# Shaping a nanobody against a Planctomycetia globin

The target is a globin domain-containing protein from Planctomycetia: MMNIHQSLQRILEAKDQLASMFYEHFLTQYPEYRPLFDRVDFSRQQVLLTTTLMIVERFDSSPSPAVEQYLQYLGTKHHQLEIPRFAFDQWIEAMLTTMQRFHGDDWSEDLAQQWRAAIENARDRMFQGYEERMTV

The starting binder is a nanobody: QVQLQESGGGLVQAGGSLRLSCAASGRTFSIINVAWFRQTPGKEREFVAAINWILGITLYADSVKGRLTISRGNAKNTVSLQMNVLKPDDTAVYYCAAISIEDLDIKDYWGQGTQVTVSS

Predicted structure:
């Protein structure tokens, strides 16, 4: 069946489709996060989201200090925006729901577990940006 | 593919300044992030500073507290690390690292390092 790398390839080949689906779902379910996007170019935000998924998959398959530091950078940025840690769990569930809808019949419990583990590991590395002494 | 070459290292007295440069060649349009790391013998590599290639946003380790400044260099496809008020503790090999997006994949690249030695 499809693995995380193949799932990511299909997501990237569909360009903005998954990112569009995600933000519609996420911001409908959690309207309290809409102000974070008030002055955001959504085309750029969609690219940043798919880039983040690429980093997550790379961190899961073959981490390196440079990839790890990028995740810590992302964590520091979210901390500066005062995003609470529980929002990451809300993000994860919304993303997995979105991926299920995107992949349809090719989605499996095994693929869901692979993505969840990868995203949770990346989240944990991002949380070091909440705790570390880093400055912007 | 991306190649990175550091330059600008050397010997300097405490309180002095150095400017390191990282020149990128190859598929440089794919770079999304460039970071400097440093390493002393017997220790793991330590993050120093990073710049997001697309957004221009910078990040610094607290240990370098405004003494070091990362920026785009004057030459195309370069990143600079301006190092001021140098201390003996800044003595290390400094490495440039890049993350790029290539063929729907994330790649990282490293230079060979440049030695910085700060004498007391």
């Amino acid at each position: 069946m499809m693995n995380i790398h193949q799932s990511l390839q299909r997501i990237l080949e569909a360009k903005d489709q998954l990112a569009s689906m995600f933000y519609e779902h996420f911001l409908t379910q959690y309207p309290e996060y809409r102000p974070l996007f008030d002055r955001v170019d959504f085309s750029r935000q969609q690219v940043l989201l798919t880039t983040t998924l690429m980093i997550v998959e790379r961190f899961d398959s073959s981490p390196s200090p440079a990839v790890e530091q990028y995740l810590q950078y992302l964590g520091t940025k979210h901390h500066q925006l005062e995003i609470p840690r529980f929002a990451f769990d809300q993000w994860i569930e919304a993303m997995l729901t979105t991926m299920q809808r995107f992949h349809g019949d090719d989605w499996s419990e095994d693929l869901a577990q692979q993505w969840r583990a990868a995203i949770e590991n990346a989240r944990d590395r991002m949380f070091q940006g909440y705790e570390e002494r880093m400055t912007v | 593919q991306v190649q990175l070459q550091e330059s600008g290292g050397g010997l300097v007295q405490a309180g002095g300044s150095l400017r390191l440069s990282c020149a990128a060649s190859g598929r440089t349009f794919s770079i999304i992030n460039v970071a400097w790391f440093r390493q002393t013998p017997g220790k793991e590599r330590e993050f120093v500073a990073a710049i997001n290639w697309i957004l221009g946003i910078t990040l610094y380790a607290d240990s370098v507290k405004g003494r070091l400044t990362i920026s785009r260099g004057n030459a195309k496809n370069t990143v600079s690390l301006q190092m001021n008020v140098l201390k003996p503790d800044d003595t290390a090999v400094y490495y440039c690292a890049a993350i790029s997006i290539e063929d729907l994949d994330i790649k990282d690249y490293w230079g060979q390092g440049t030695q910085v030695t700060v004498s007391s």

The site is mostly helical, combining nonpolar and aromatic target residues (L48, M54, Y70, Y73) with basic ones (R44, R58, K77) and a loop around M134. Numbering runs sequentially along each chain, with no antibody scheme. Every structure and binding effect here is a computational prediction, and nothing has been measured.

## 1. I57F and D108W

Is my colleague right that I57F with D108W binds more poorly than the starting design? Yes, predicted binding is far worse.

In the starting binder, I57 in CDR2 rests against target Y73, while D108 in CDR3 forms a salt bridge with target R58 and a hydrogen bond to S64. The variant has no reliable pose, and either bulky replacement could be responsible.

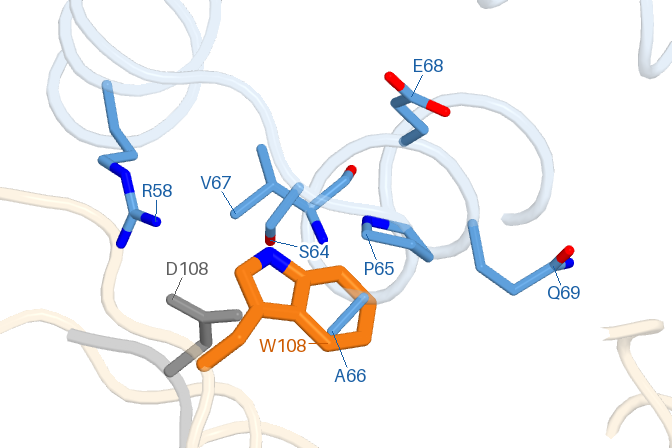
D108W laid onto the earlier pose near target R58, S64 and A66, with the old side chain gray, the new one orange and target residues blue. Only one of the repeated predictions is pictured each time, with dashes for its possible hydrogen bonds; only those that persist from model to model count as bonds in the text.

## 2. D108P

Would D108P disrupt binding? Yes, the prediction drops sharply.

No trustworthy pose emerges. Proline cannot reproduce aspartate's bonds to target R58 and S64, and it constrains the backbone, so either effect may hurt.

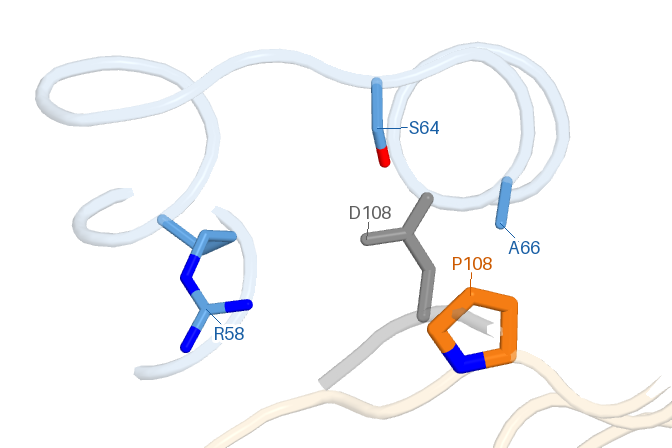
D108P beside target R58, S64 and A66.

## 3. L59F

Does L59F strengthen the binder's hold? No, predicted binding gets weaker.

L59 in CDR2 nestles among target Y73, T76 and M134. Phenylalanine leaves the pose uncertain, perhaps because a rigid ring fits that space poorly.

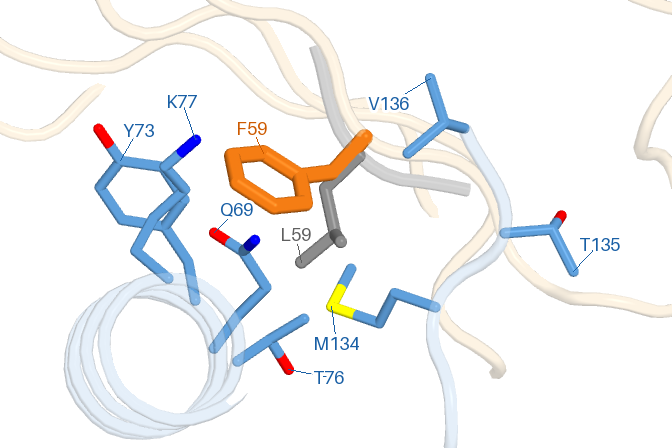
L59F near target Y73, T76 and M134.

## 4. K107H and D108S

True or false: K107H with D108S changes binding very little. False; modelled binding deteriorates.

The binder's K107 only grazes target R58, whereas D108 pairs with its charge. Losing the acid seems the likelier cause, but the mutations come together and the variant's pose is unreliable.

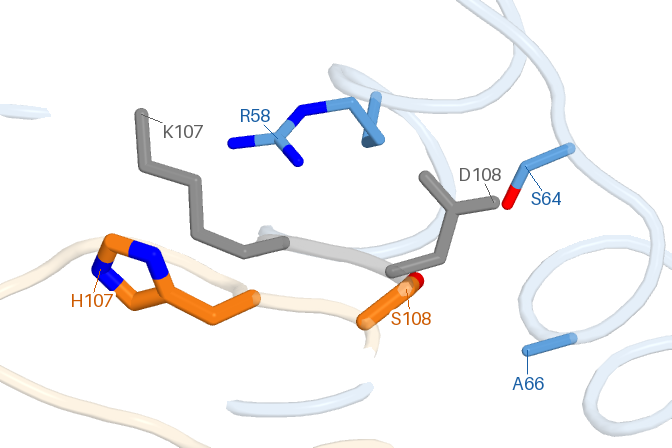
D108S and K107H near target R58, S64 and A66.

## 5. D108E

Should I expect D108E to leave binding intact, or change it? Expect it to stay about the same.

The longer acid keeps the hydrogen bond to target S64 and touches A66, though the R58 salt bridge disappears. Binder I54 and L55 also gain contact with target L48, possibly compensating. The starting design remains the best so far.

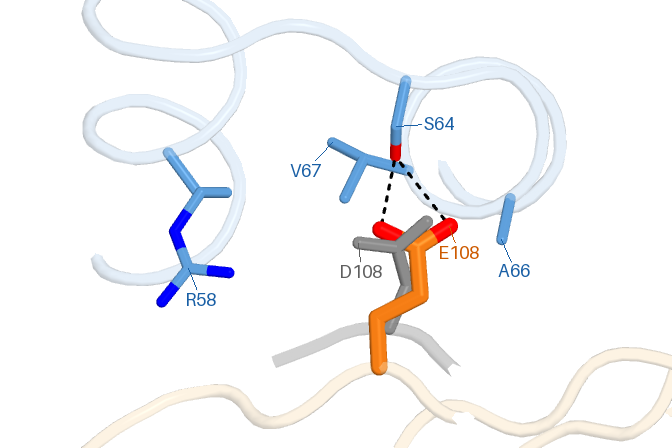
D108E beside target R58, S64 and A66.

## 6. I54L

My colleague thinks I54L weakens binding. Is that so? No, it is predicted to bind far more strongly.

This CDR2 residue keeps its backbone hydrogen bond to target R44, and leucine adds contact with L48 and T51. Branching farther from the backbone probably helps it reach that surface. Neighboring binder L55 settles against target Y73 and L74, while binder N33 and I99 lose touch with target Y70 and V67, respectively. I54L is carried forward.

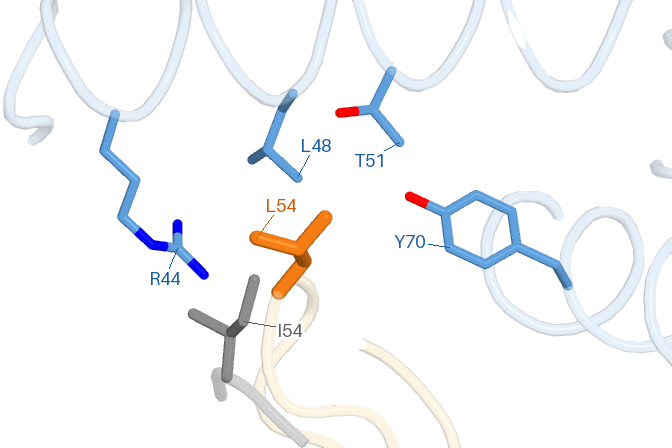
I54L near target R44, L48 and T51, with the old binder laid onto the new pose.

## 7. L55I and L104P

Would L55I with L104P disrupt binding? Yes, it is computed to be far worse than the best design so far.

Binder L55 lies against target Y73 and L74, while L104 in CDR3 touches target L12 and hydrogen bonds to Q9 through its backbone. Proline could upset that backbone arrangement, but with two mutations and no dependable pose, the cause stays open.

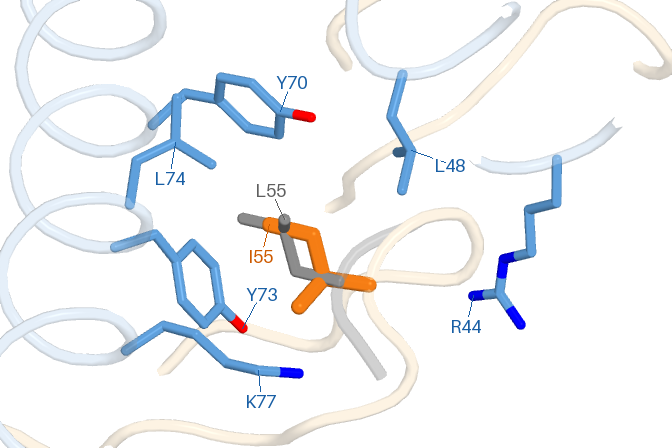
L55I near target Y73 and L74.

## 8. L59F

Does L59F strengthen binding now that L54 is in place? No, the predicted hold is much weaker.

Leucine touches target Y73, T76 and M134, but phenylalanine retains only M134. As in variant 3, shape seems to matter more than extra hydrophobic bulk.

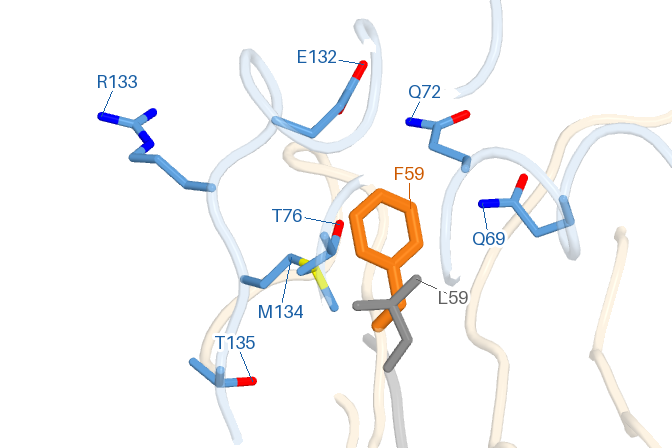
L59F near target T76 and M134.

## 9. I99L

True or false: I99L changes binding very little. True, according to the prediction.

This CDR3 position already meets target A66 and Y70, and leucine adds V67. Either aliphatic shape appears to suit the patch, and I99 stays for now.

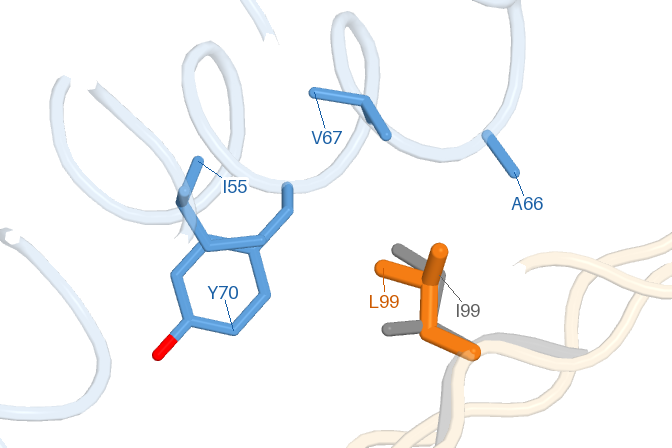
I99L against target A66, V67 and Y70.

## 10. A35T and I57F

Should I expect A35T with I57F to preserve binding or change it? Expect a large change for the worse.

Position 35 in CDR1 only brushes target Q69, before and after. F57 keeps target Y73 and reaches K77, but binder A50 and L55 lose Y73, and L54 loses target T51. The ring may displace its neighbors, although A35T could also contribute.

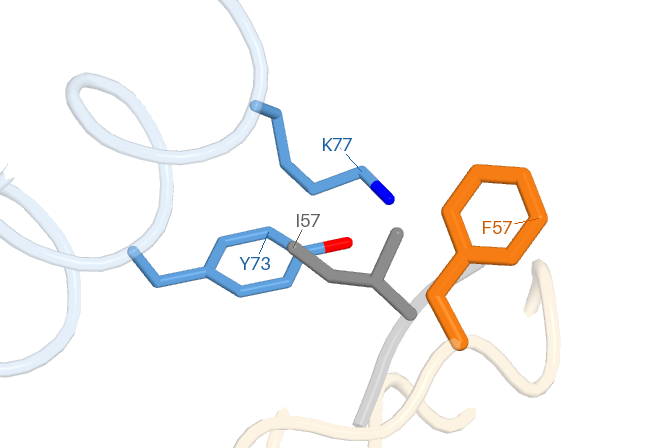
I57F beside target Y73 and K77.

## 11. L55E and I99L

Is my colleague right that L55E with I99L binds more poorly than the best design so far? No, modelled binding is stronger.

Binder position 55 trades nonpolar contact with target Y73 and L74 for a hydrogen bond to Y73 and a salt bridge with K77. L99 again adds target V67. Since I99L alone makes little difference, the gain probably comes from placing an acid beside the lysine. Both mutations are kept.

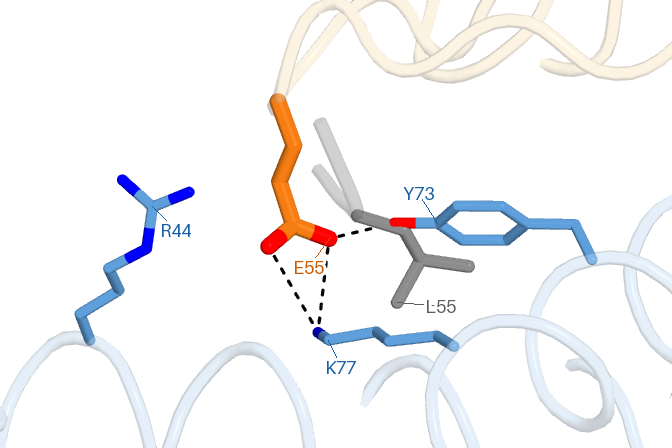
L55E near target Y73 and K77, with the old binder laid onto the new pose.

## 12. E55I and L104P

Would E55I with L104P disrupt binding? Yes, severely in the prediction.

The pose shifts. The binder's new I55 touches target Y70, giving up the bonds to Y73 and K77, while P104 loses Q9 and L12 and finds no steady partner. Either loss could matter.

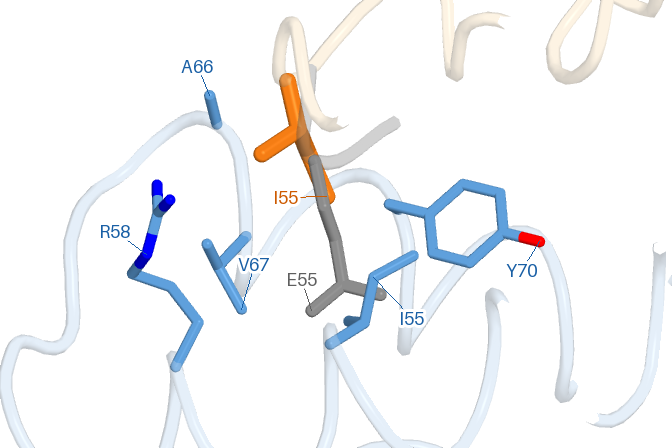
E55I near target V67 and Y70, with the old binder laid onto the new pose.

## 13. L104N and D105E

Does L104N with D105E strengthen the hold? Yes, predicted binding improves.

N104 preserves the backbone hydrogen bond to target Q9 and the contact with L12, so leucine seems dispensable. Binder D105 sits near the like-charged target E57, whereas E105 just skims target H5 and M54. Relieved repulsion may help, but neither mutation is tested alone. Both are carried forward.

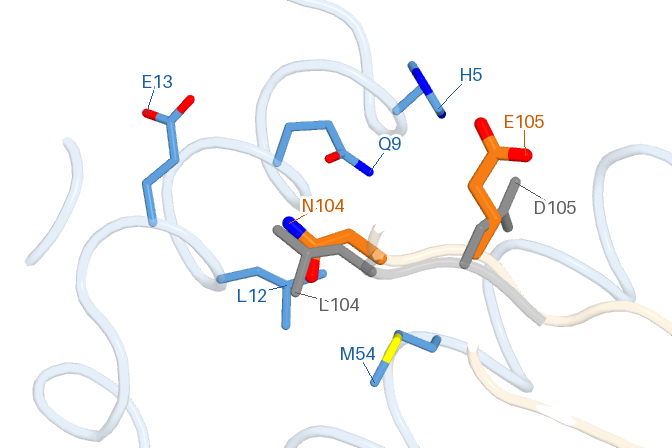
L104N and D105E near target H5, Q9, L12 and M54.

## 14. I57S and D108E

True or false: I57S with D108E changes binding very little. True; the prediction is comparable.

Even a small serine at binder position 57 still meets target Y73. E108 holds both target R58 and S64 this time and adds A66, while binder E55 loses some packing against target K77. Neither mutation is kept.

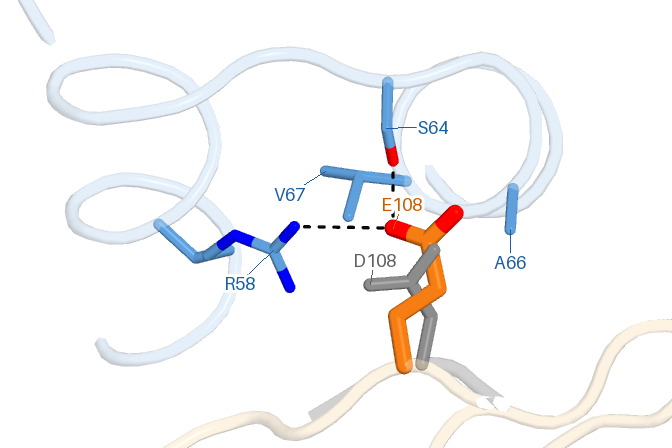
D108E near target R58, S64 and A66.

## 15. S30G and D108E

Should I expect S30G with D108E to leave binding intact? Yes, it is expected to stay roughly level.

Position 30 in CDR1 has no lasting target contact with either residue. E108 again preserves the bonds to target R58 and S64, suggesting that either acid serves. The best design so far stands.

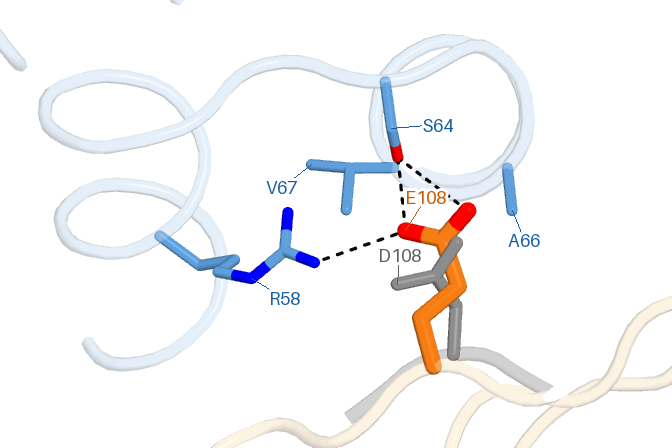
D108E alongside target R58, S64, A66 and V67.

## 16. N33Q and I57S

My colleague expects N33Q with I57S to bind more poorly. Does it? No, computed binding is comparable.

In CDR1, Q33 keeps target Y70 but loses asparagine's hydrogen bond to Q69. S57 keeps target Y73 and gains a hydrogen bond to K77, while binder L54 and E55 lose target L48. Gains and losses may cancel, and the pair is not kept.

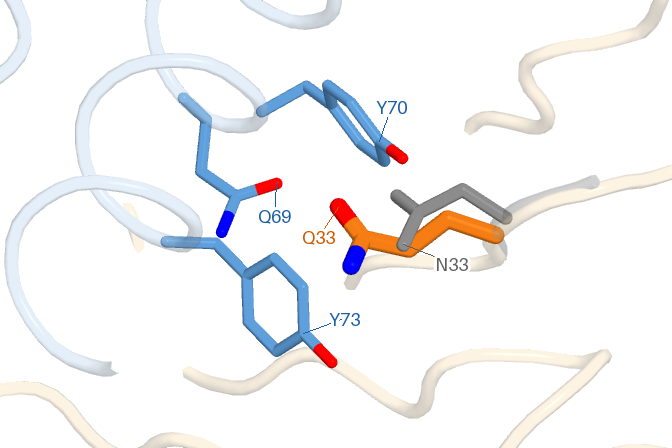
N33Q near target Q69 and Y70.

## 17. I101F

Would I101F disrupt binding? Yes, predicted binding is weaker.

Both side chains at this CDR3 position touch target M54, so the local contacts do not explain the decline. Binder E55 loses packing against target L48 and K77, hinting that the ring disturbs the wider fit.

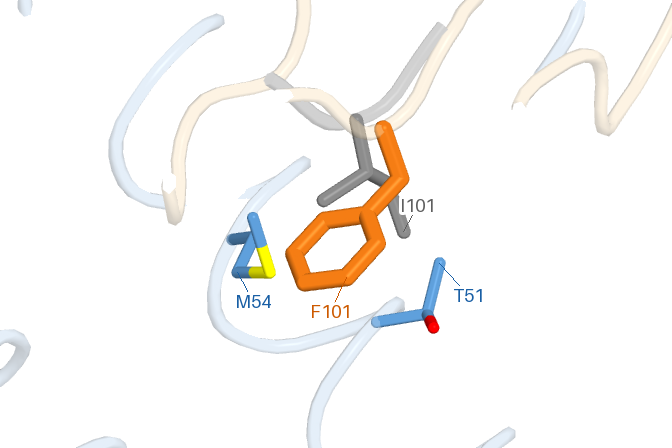
I101F near target T51 and M54.

## What this target wants

The best design overall is variant 13, carrying I54L, L55E, I99L, L104N and D105E. It has a confidently modelled interface and is predicted to bind far better than the start.

Its sequence is: QVQLQESGGGLVQAGGSLRLSCAASGRTFSIINVAWFRQTPGKEREFVAAINWLEGITLYADSVKGRLTISRGNAKNTVSLQMNVLKPDDTAVYYCAALSIEDNEIKDYWGQGTQVTVSS

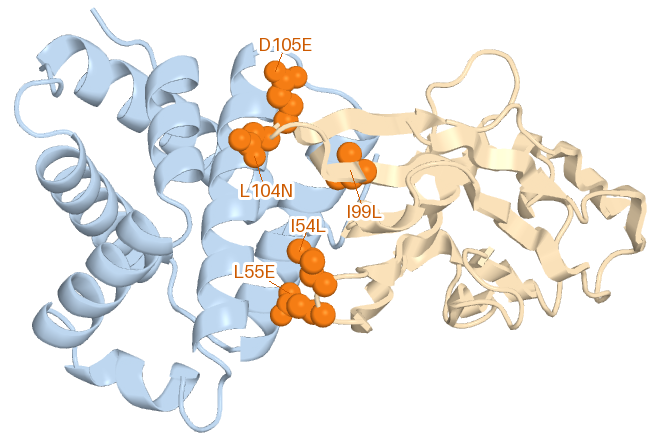
The final complex, with the target pale blue, the binder pale orange and side chains that differ from the start as orange spheres.

In CDR2, the predictions favor leucine at 54 against target L48 and T51, glutamate at 55 facing Y73 and K77, and leucine at 59 among Y73, T76 and M134. Position 57 appears to accept isoleucine or serine.

In CDR3, they favor an acid at 108 near target R58 and S64, leucine or isoleucine at 99 beside A66 and Y70, and isoleucine at 101 against M54. N104 and E105 help as a pair, with the backbone of 104 bonded to target Q9. Binder I106 and framework F37, F47 and W110 also line the interface, though none is varied.

The predictions argue against phenylalanine at binder positions 59 and 101, and against proline at 108. Phenylalanine at 57, isoleucine at 55, proline at 104, and serine or tryptophan at 108 also look risky, but appear only alongside other mutations.